# Designing a minibinder for a ribosomal subunit interface protein

The target is a ribosomal subunit interface protein from Alphaproteobacteria: MQVILHNHDAVHGFESAQEFAEDVLGRALKGKSDKLTRVEIWISDENSHKGGADDKRCSMEAHPKGRKPVGVKNFAADIPAAIRGAATKLSHALEHELRK

The starting binder has 93 residues: NLLKEFIEALLNFMNNKSDLKSIKKILKKLAEKSKKARFIAEFALAAIEEEEEEEEEEEEEEEEEEERKRQRRRKRLQKFLKKALKDLEKAAQ

The predicted pose of the binder on its target:
């Protein structure tokens, strides 16, 4: 399973973001990773929202072998939390999809 | 220079000469310097907190098994902190 981070704003923090995402997904997708070719990740500070809670976004798209991609989106107060929550949602969505 | 302090603290951690407390303190200071450093520091701090929570959940295991898990956690943190250093060096250029 390949983890691909698409994050233009994270060029200066790419190594940290990539390592964190790989670790989180490795834990969340344990037992499912052999059924996937890749997971694509987008992180962004979506909003210039004034003092908004949960203003960071993480989107993930998993690509199961021979099946349609599965996408999720999560918002949180910081980027690591957004990634963690997205990975949990992705694990749950993959559980459902892979049982079909 | 906070970057130099981070390097020294990381080397001490890798040599079993310090705990994570000093590294966490330096990371928090780095997060105040710029948006670039904050982005990097947030990932490192989150990784440390995750490993600390995992350690607390394993307190009732056999001594040998606990030691193996502790070494794995330590190795993961070292890898993560080296990545943070690489990003911080780029941000300082």
């Amino acid at each position: 399973m390949q983890v691909i981070l698409h994050n233009h704003d994270a060029v200066h923090g790419f190594e940290s973001a990539q390592e964190f995402a790989e670790d989180v997904l490795g834990r969340a997708l344990k037992g499912k990773s052999d059924k996937l070719t890749r997971v694509e990740i987008w992180i962004s500070d979506e909003n210039s929202h004034k003092g908004g809670a949960d203003d960071k976004r993480c989107s993930m798209e998993a690509h199961p072998k021979g099946r349609k991609p599965v996408g999720v989106k999560n918002f949180a107060a910081d980027i690591p939390a957004a990634i963690r929550g997205a990975a949990t949602k992705l694990s749950h969505a993959l559980e459902h999809e892979l049982r079909k | 220079n906070l970057l130099k302090e981070f390097i020294e603290a990381l080397l001490n951690f890798m040599n079993n000469k310090s705990d994570l407390k000093s590294i966490k303190k330096i990371l928090k200071k780095l997060a105040e310097k710029s948006k670039k450093a904050r982005f990097i520091a947030e990932f490192a701090l989150a990784a440390i907190e995750e490993e600390e929570e995992e350690e607390e959940e394993e307190e009732e295991e056999e001594e040998e098994e606990e030691e193996r898990k502790r070494q794995r956690r330590r190795k993961r943190l070292q890898k993560f902190l080296k990545k943070a250093l690489k990003d911080l060096e780029k941000a300082a250029q």

The target site centres on two helices. Phe20, Ile79 and Pro80 offer a hydrophobic patch, bordered by acidic Glu15, Glu19 and Asp23, basic Arg27 and Arg84, and a loop carrying His12 and Gly13. The binder meets it with helices 3 and 4. All structures and binding outcomes here are computed predictions, not laboratory measurements.

## p.Glu42Trp + p.Lys83Leu

Would you agree that this variant should outdo the starting design? The prediction disagrees: it binds worse.

The binder's Glu42 (helix 3) rests on target Pro80, and its Lys83 (helix 4) forms a salt bridge with target Glu15. With both turned hydrophobic, no reliable complex emerges, and neither swap can be singled out.

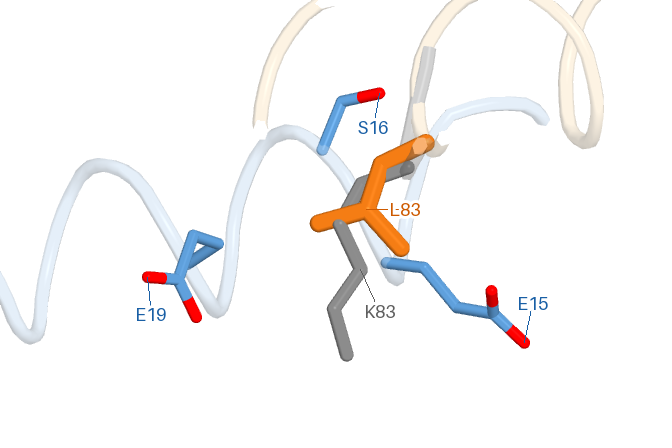
p.Lys83Leu near target Glu15, Ser16 and Glu19, with the old side chain gray, the new one orange and target residues blue. The close-ups each come from a single predicted structure, whose polar contacts are dashed; the discussion ignores those that don't recur across predictions.

## p.Glu50Gln

How would this swap change engagement with the target? It is predicted to strengthen it.

On helix 3, Glu50 makes salt bridges with target Arg27 and Arg84. Glutamine gives these up, but lies against Arg27 and hydrogen-bonds to target Asp23. A neutral amide may suit this mixture of charges better than another acid does. The swap is kept.

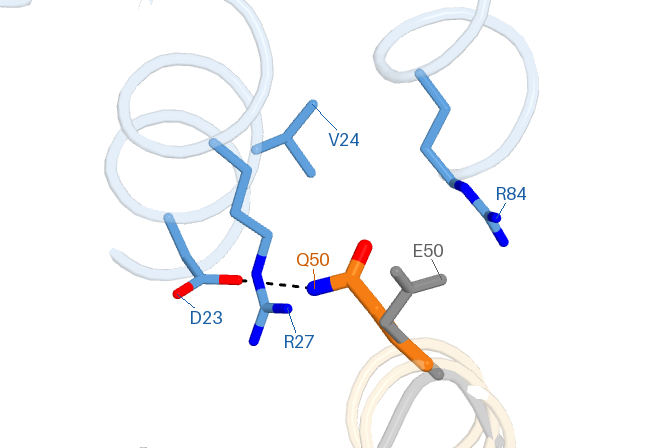
p.Glu50Gln near target Asp23, Arg27 and Arg84.

## p.Asp87Glu

Is this variant predicted to strengthen or weaken binding? To weaken it.

Asp87, on helix 4, hydrogen-bonds to target Ser16 and the backbone of Glu15 and Ser16. Glutamate loses those bonds, touches target Phe14 and brings its charge near Glu15. One extra carbon probably overshoots the backbone groups.

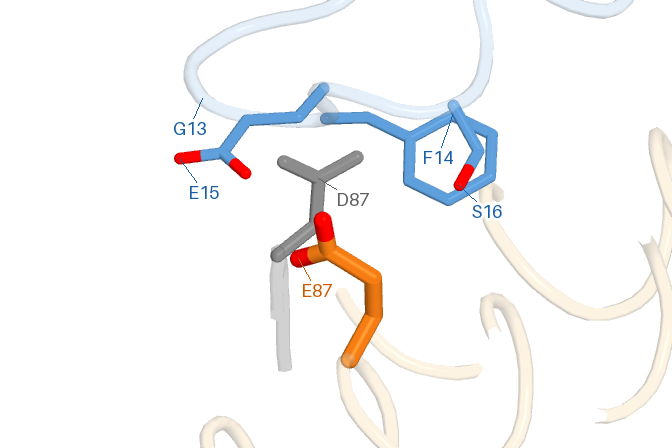
p.Asp87Glu near target Phe14, Glu15 and Ser16.

## p.Phe43Tyr + p.Asp87Tyr

Do you agree that this pair should beat the best design so far? No, predicted binding is far worse.

Phe43, on helix 3, nestles among target Ser16, Ala17, Phe20, Ile79, Pro80 and Ile83. The variant has no dependable bound structure. Burying a hydroxyl there, losing binder Asp87's hydrogen bonds, or both could be responsible.

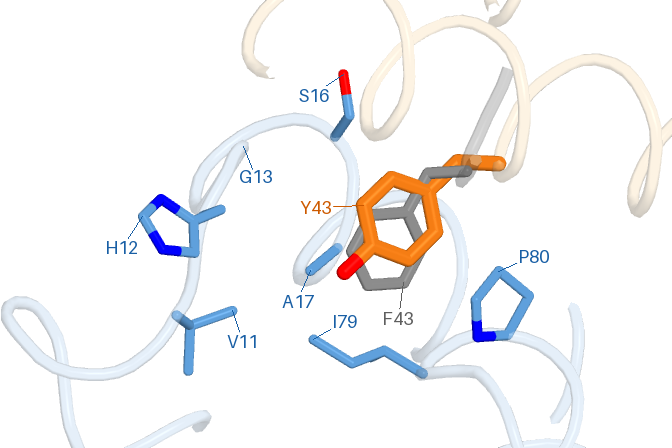
p.Phe43Tyr near target Ser16, Ala17, Ile79 and Pro80.

## p.Ser34Asp + p.Phe80Lys

What would these swaps do to engagement? They weaken it greatly in the model.

The binder's Ser34 sits in a loop without steady target contact, while its Phe80 (helix 4) covers target Glu19, Phe20 and Asp23. No convincing complex forms. Lost hydrophobic cover is a plausible cause, though the loop swap may contribute.

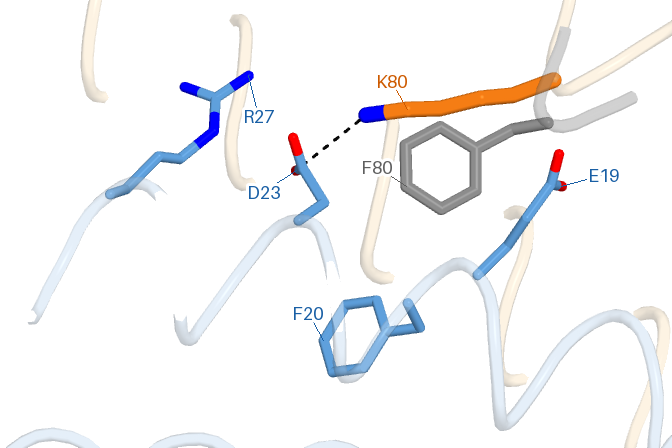
p.Phe80Lys near target Glu19, Phe20 and Asp23.

## p.Ala46Ser + p.Lys83Ala

Should we expect stronger or weaker binding? The prediction is stronger.

On helix 3, Ser46 preserves alanine's packing against target Phe20 and Pro80 and adds hydrogen bonds to Arg84. Binder Gln50 also switches from target Asp23 to Arg84. Binder Ala83 still touches target Glu15, without the salt bridge. The new bonds may explain the gain, but neither swap is tested alone. Both are kept.

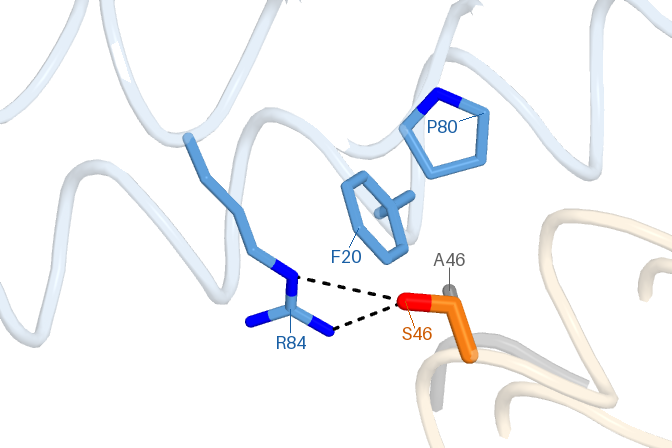
p.Ala46Ser near target Phe20, Pro80 and Arg84.

## p.Glu42Ala + p.Phe80Ile

Is it fair to expect a better binder from this variant? No, it is modelled as worse.

Binder Ala42 still touches target Pro80. Binder Ile80 retains target Glu19 and Asp23 but loses Phe20. Both side chains shrink, and this pair alone cannot show which matters.

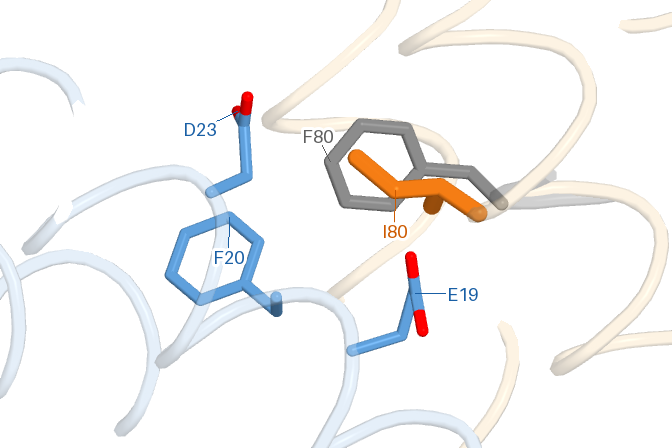
p.Phe80Ile near target Glu19, Phe20 and Asp23.

## p.Phe39Leu

How does engagement respond to this swap? Computed engagement weakens.

Phe39, on helix 3, spans target Ala10, His12, Gly13 and Ile79. Leucine keeps Ala10 and Ile79 but trades the other two for Phe14, and neighbouring contacts shift too. The flat ring probably fits this loop better.

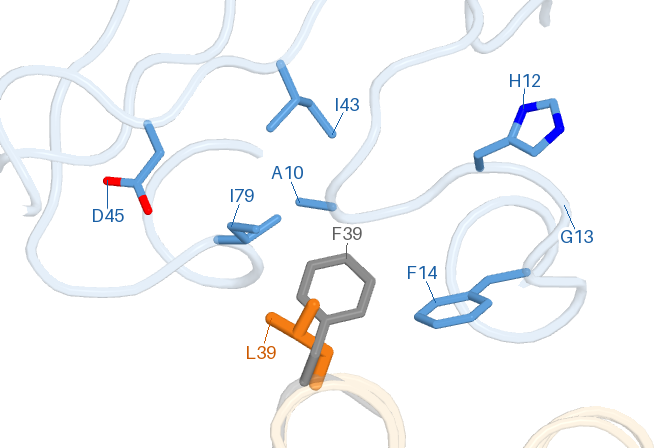
p.Phe39Leu near target Ala10, His12, Gly13, Phe14 and Ile79.

## p.Lys4Arg + p.Glu42Ala

Will predicted binding rise or fall? It falls.

Neither lysine nor arginine at position 4, on helix 1, steadily contacts the target, and binder Ala42 still meets target Pro80. Suspicion falls on losing glutamate, but the contacts do not explain the decline.

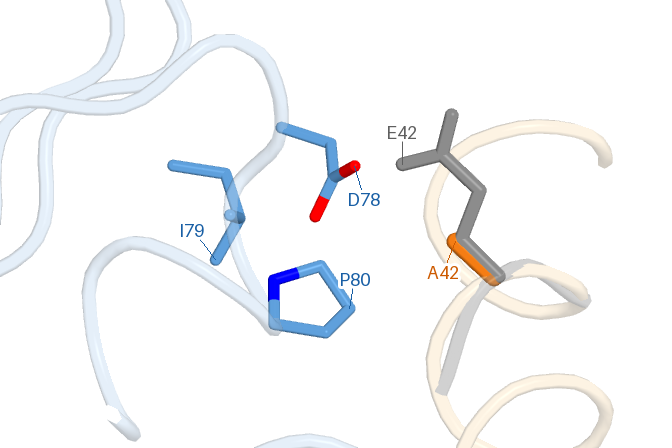
p.Glu42Ala near target Asp78, Ile79 and Pro80.

## p.Phe39Leu + p.Glu42Ala

Would you agree that this combination should improve on the best design so far? The model disagrees, rating it worse.

Binder Leu39 touches target Val11, Phe14 and Ile79, again leaving His12 and Gly13, while binder Ala42 stays on target Pro80. The leucine is unfavourable alone, so this says little about the alanine.

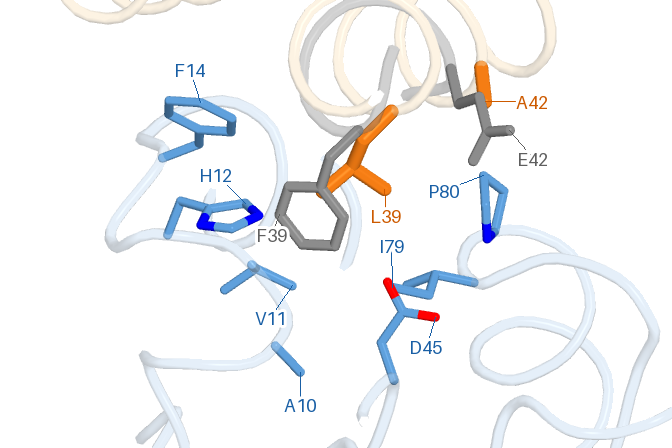
p.Phe39Leu + p.Glu42Ala near target Val11, Phe14, Ile79 and Pro80.

## p.Lys35Glu + p.Phe43Leu

How would this pair alter engagement? Predicted engagement stays about the same.

On helix 3, Glu35 loses lysine's glancing contact with target Asn47. Leu43 holds target Ala17, Phe20 and Pro80 but releases Ser16, Ile79 and Ile83, while binder Phe39 picks up Phe14 and Ala17. A smaller hydrophobe seems tolerable here, though neither swap is kept.

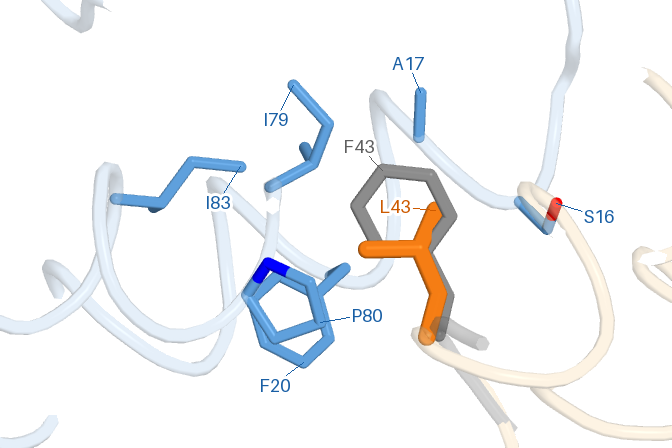
p.Phe43Leu near target Ala17, Phe20 and Pro80.

## p.Phe43Tyr + p.Asp87Glu

Is this variant expected to bind more or less strongly? Far less strongly.

No trustworthy complex appears. Binder Glu87 alone weakens predicted binding in an earlier design but still docks, so the hydroxyl of binder Tyr43 probably adds a penalty in the hydrophobic patch.

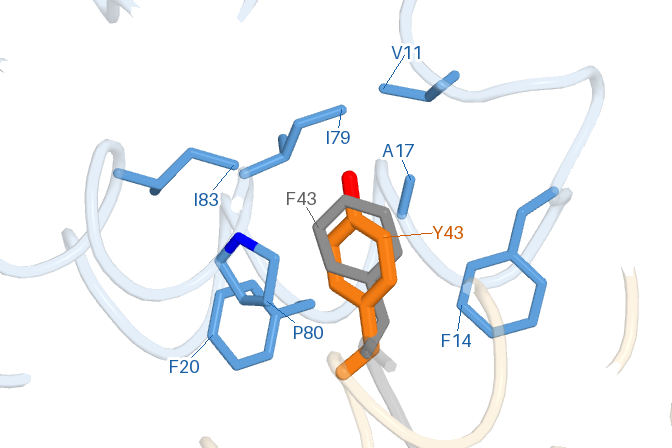
p.Phe43Tyr near target Ala17, Phe20, Ile79 and Pro80.

## p.Phe80Ile

Would you back this swap to give a better binder? The prediction does not: it is about equal.

Binder Ile80 loses target Phe20, while binder Arg76 gains a salt bridge to target Asp23, perhaps compensating. This points to p.Glu42Ala as the likelier liability in their earlier pairing. The best design so far is unchanged.

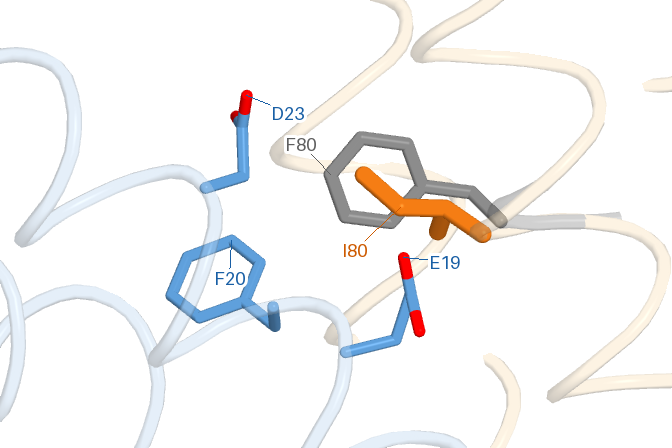
p.Phe80Ile near target Glu19, Phe20 and Asp23.

## p.Glu42Leu + p.Glu54Gln

What happens to engagement with these swaps? It weakens sharply in the prediction.

Binder Leu42 only grazes target Pro80. Further along helix 3, Gln54 replaces a salt bridge to target Arg27 with a hydrogen bond. Binder Ser46 and Gln50 also lose their bonds to target Arg84. Either swap could be unsettling the hold on both arginines.

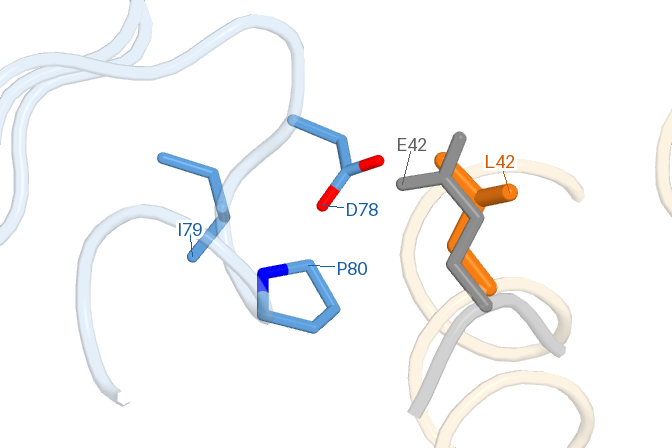
p.Glu42Leu near target Asp78, Ile79 and Pro80.

## p.Phe80Ile + p.Ala91Leu

Does the model favor stronger or weaker binding here? Stronger.

Binder Ile80 now touches only target Asp23. Near the end of helix 4, Leu91 brushes target His12, where alanine has no steady contact. Since the isoleucine alone is neutral, leucine probably supplies the gain, though so faint a contact hardly explains it. Both are kept.

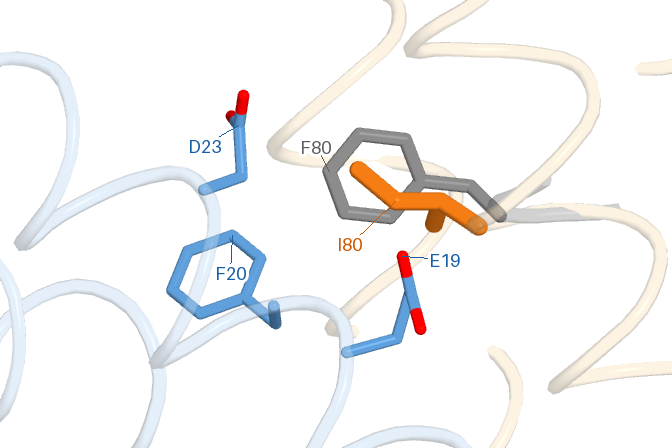
p.Phe80Ile near target Glu19, Phe20 and Asp23.

## p.Glu66Ser + p.Lys79Arg

Would you agree that this pair should surpass the best design so far? Yes, it is predicted to bind better.

Both positions lie on helix 4, where residue 66 has no steady target contact before or after. Lys79 merely leans on target Glu19, whereas Arg79 forms a salt bridge, and binder Ile80 regains target Glu19 and Phe20. Arginine's broad charged tip suits a carboxylate, though removing a negative charge at 66 may also help. Both are kept.

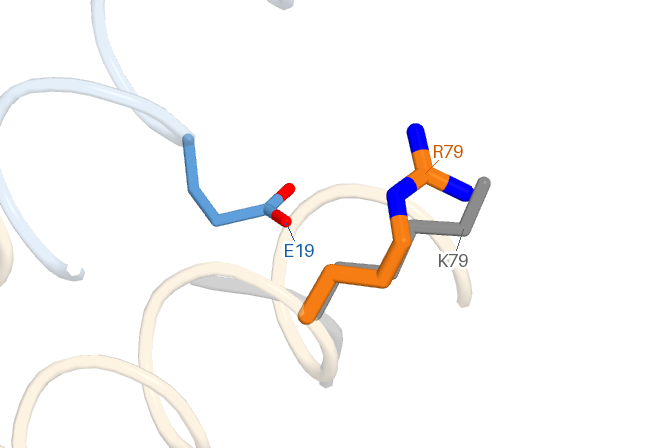
p.Lys79Arg near target Glu19.

## The resulting design

The best design overall carries p.Ala46Ser + p.Glu50Gln + p.Glu66Ser + p.Lys79Arg + p.Phe80Ile + p.Lys83Ala + p.Ala91Leu. Its interface is confidently modelled, and its predicted binding is far better than the starting design's.

Its sequence is: NLLKEFIEALLNFMNNKSDLKSIKKILKKLAEKSKKARFIAEFALSAIEQEEEEEEEEEEEEEEESERKRQRRRKRLQRILKAALKDLEKLAQ

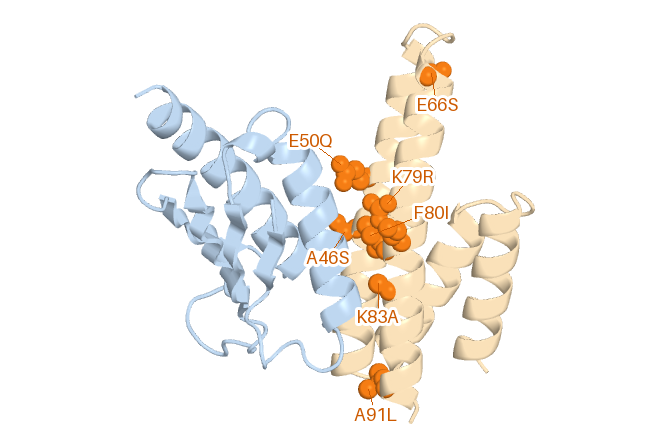
The whole final complex, with the target pale blue, the binder pale orange and side chains that differ from the start as orange spheres.

## What this target wants

The predictions favor a hydrophobic centre: phenylalanine at binder position 39 against the target's loop, and phenylalanine or perhaps leucine at 43 against target Phe20 and Pro80. Binder position 80 accepts phenylalanine or isoleucine.

Around that centre, they favor closely fitted polar groups. The binder's short Asp87 holds the backbone of target Glu15 and Ser16, its Ser46 and neutral Gln50 engage target Arg84, its Glu54 pairs with target Arg27, and its Arg79 with target Glu19. Alanine suffices at binder position 83, and leucine appears useful at 91.

They disfavor lengthening binder Asp87 or trimming Phe39 to leucine. On evidence from paired swaps only, they also argue against tyrosine at 43, lysine at 80, neutralizing Glu54, and replacing Glu42 with a nonpolar residue.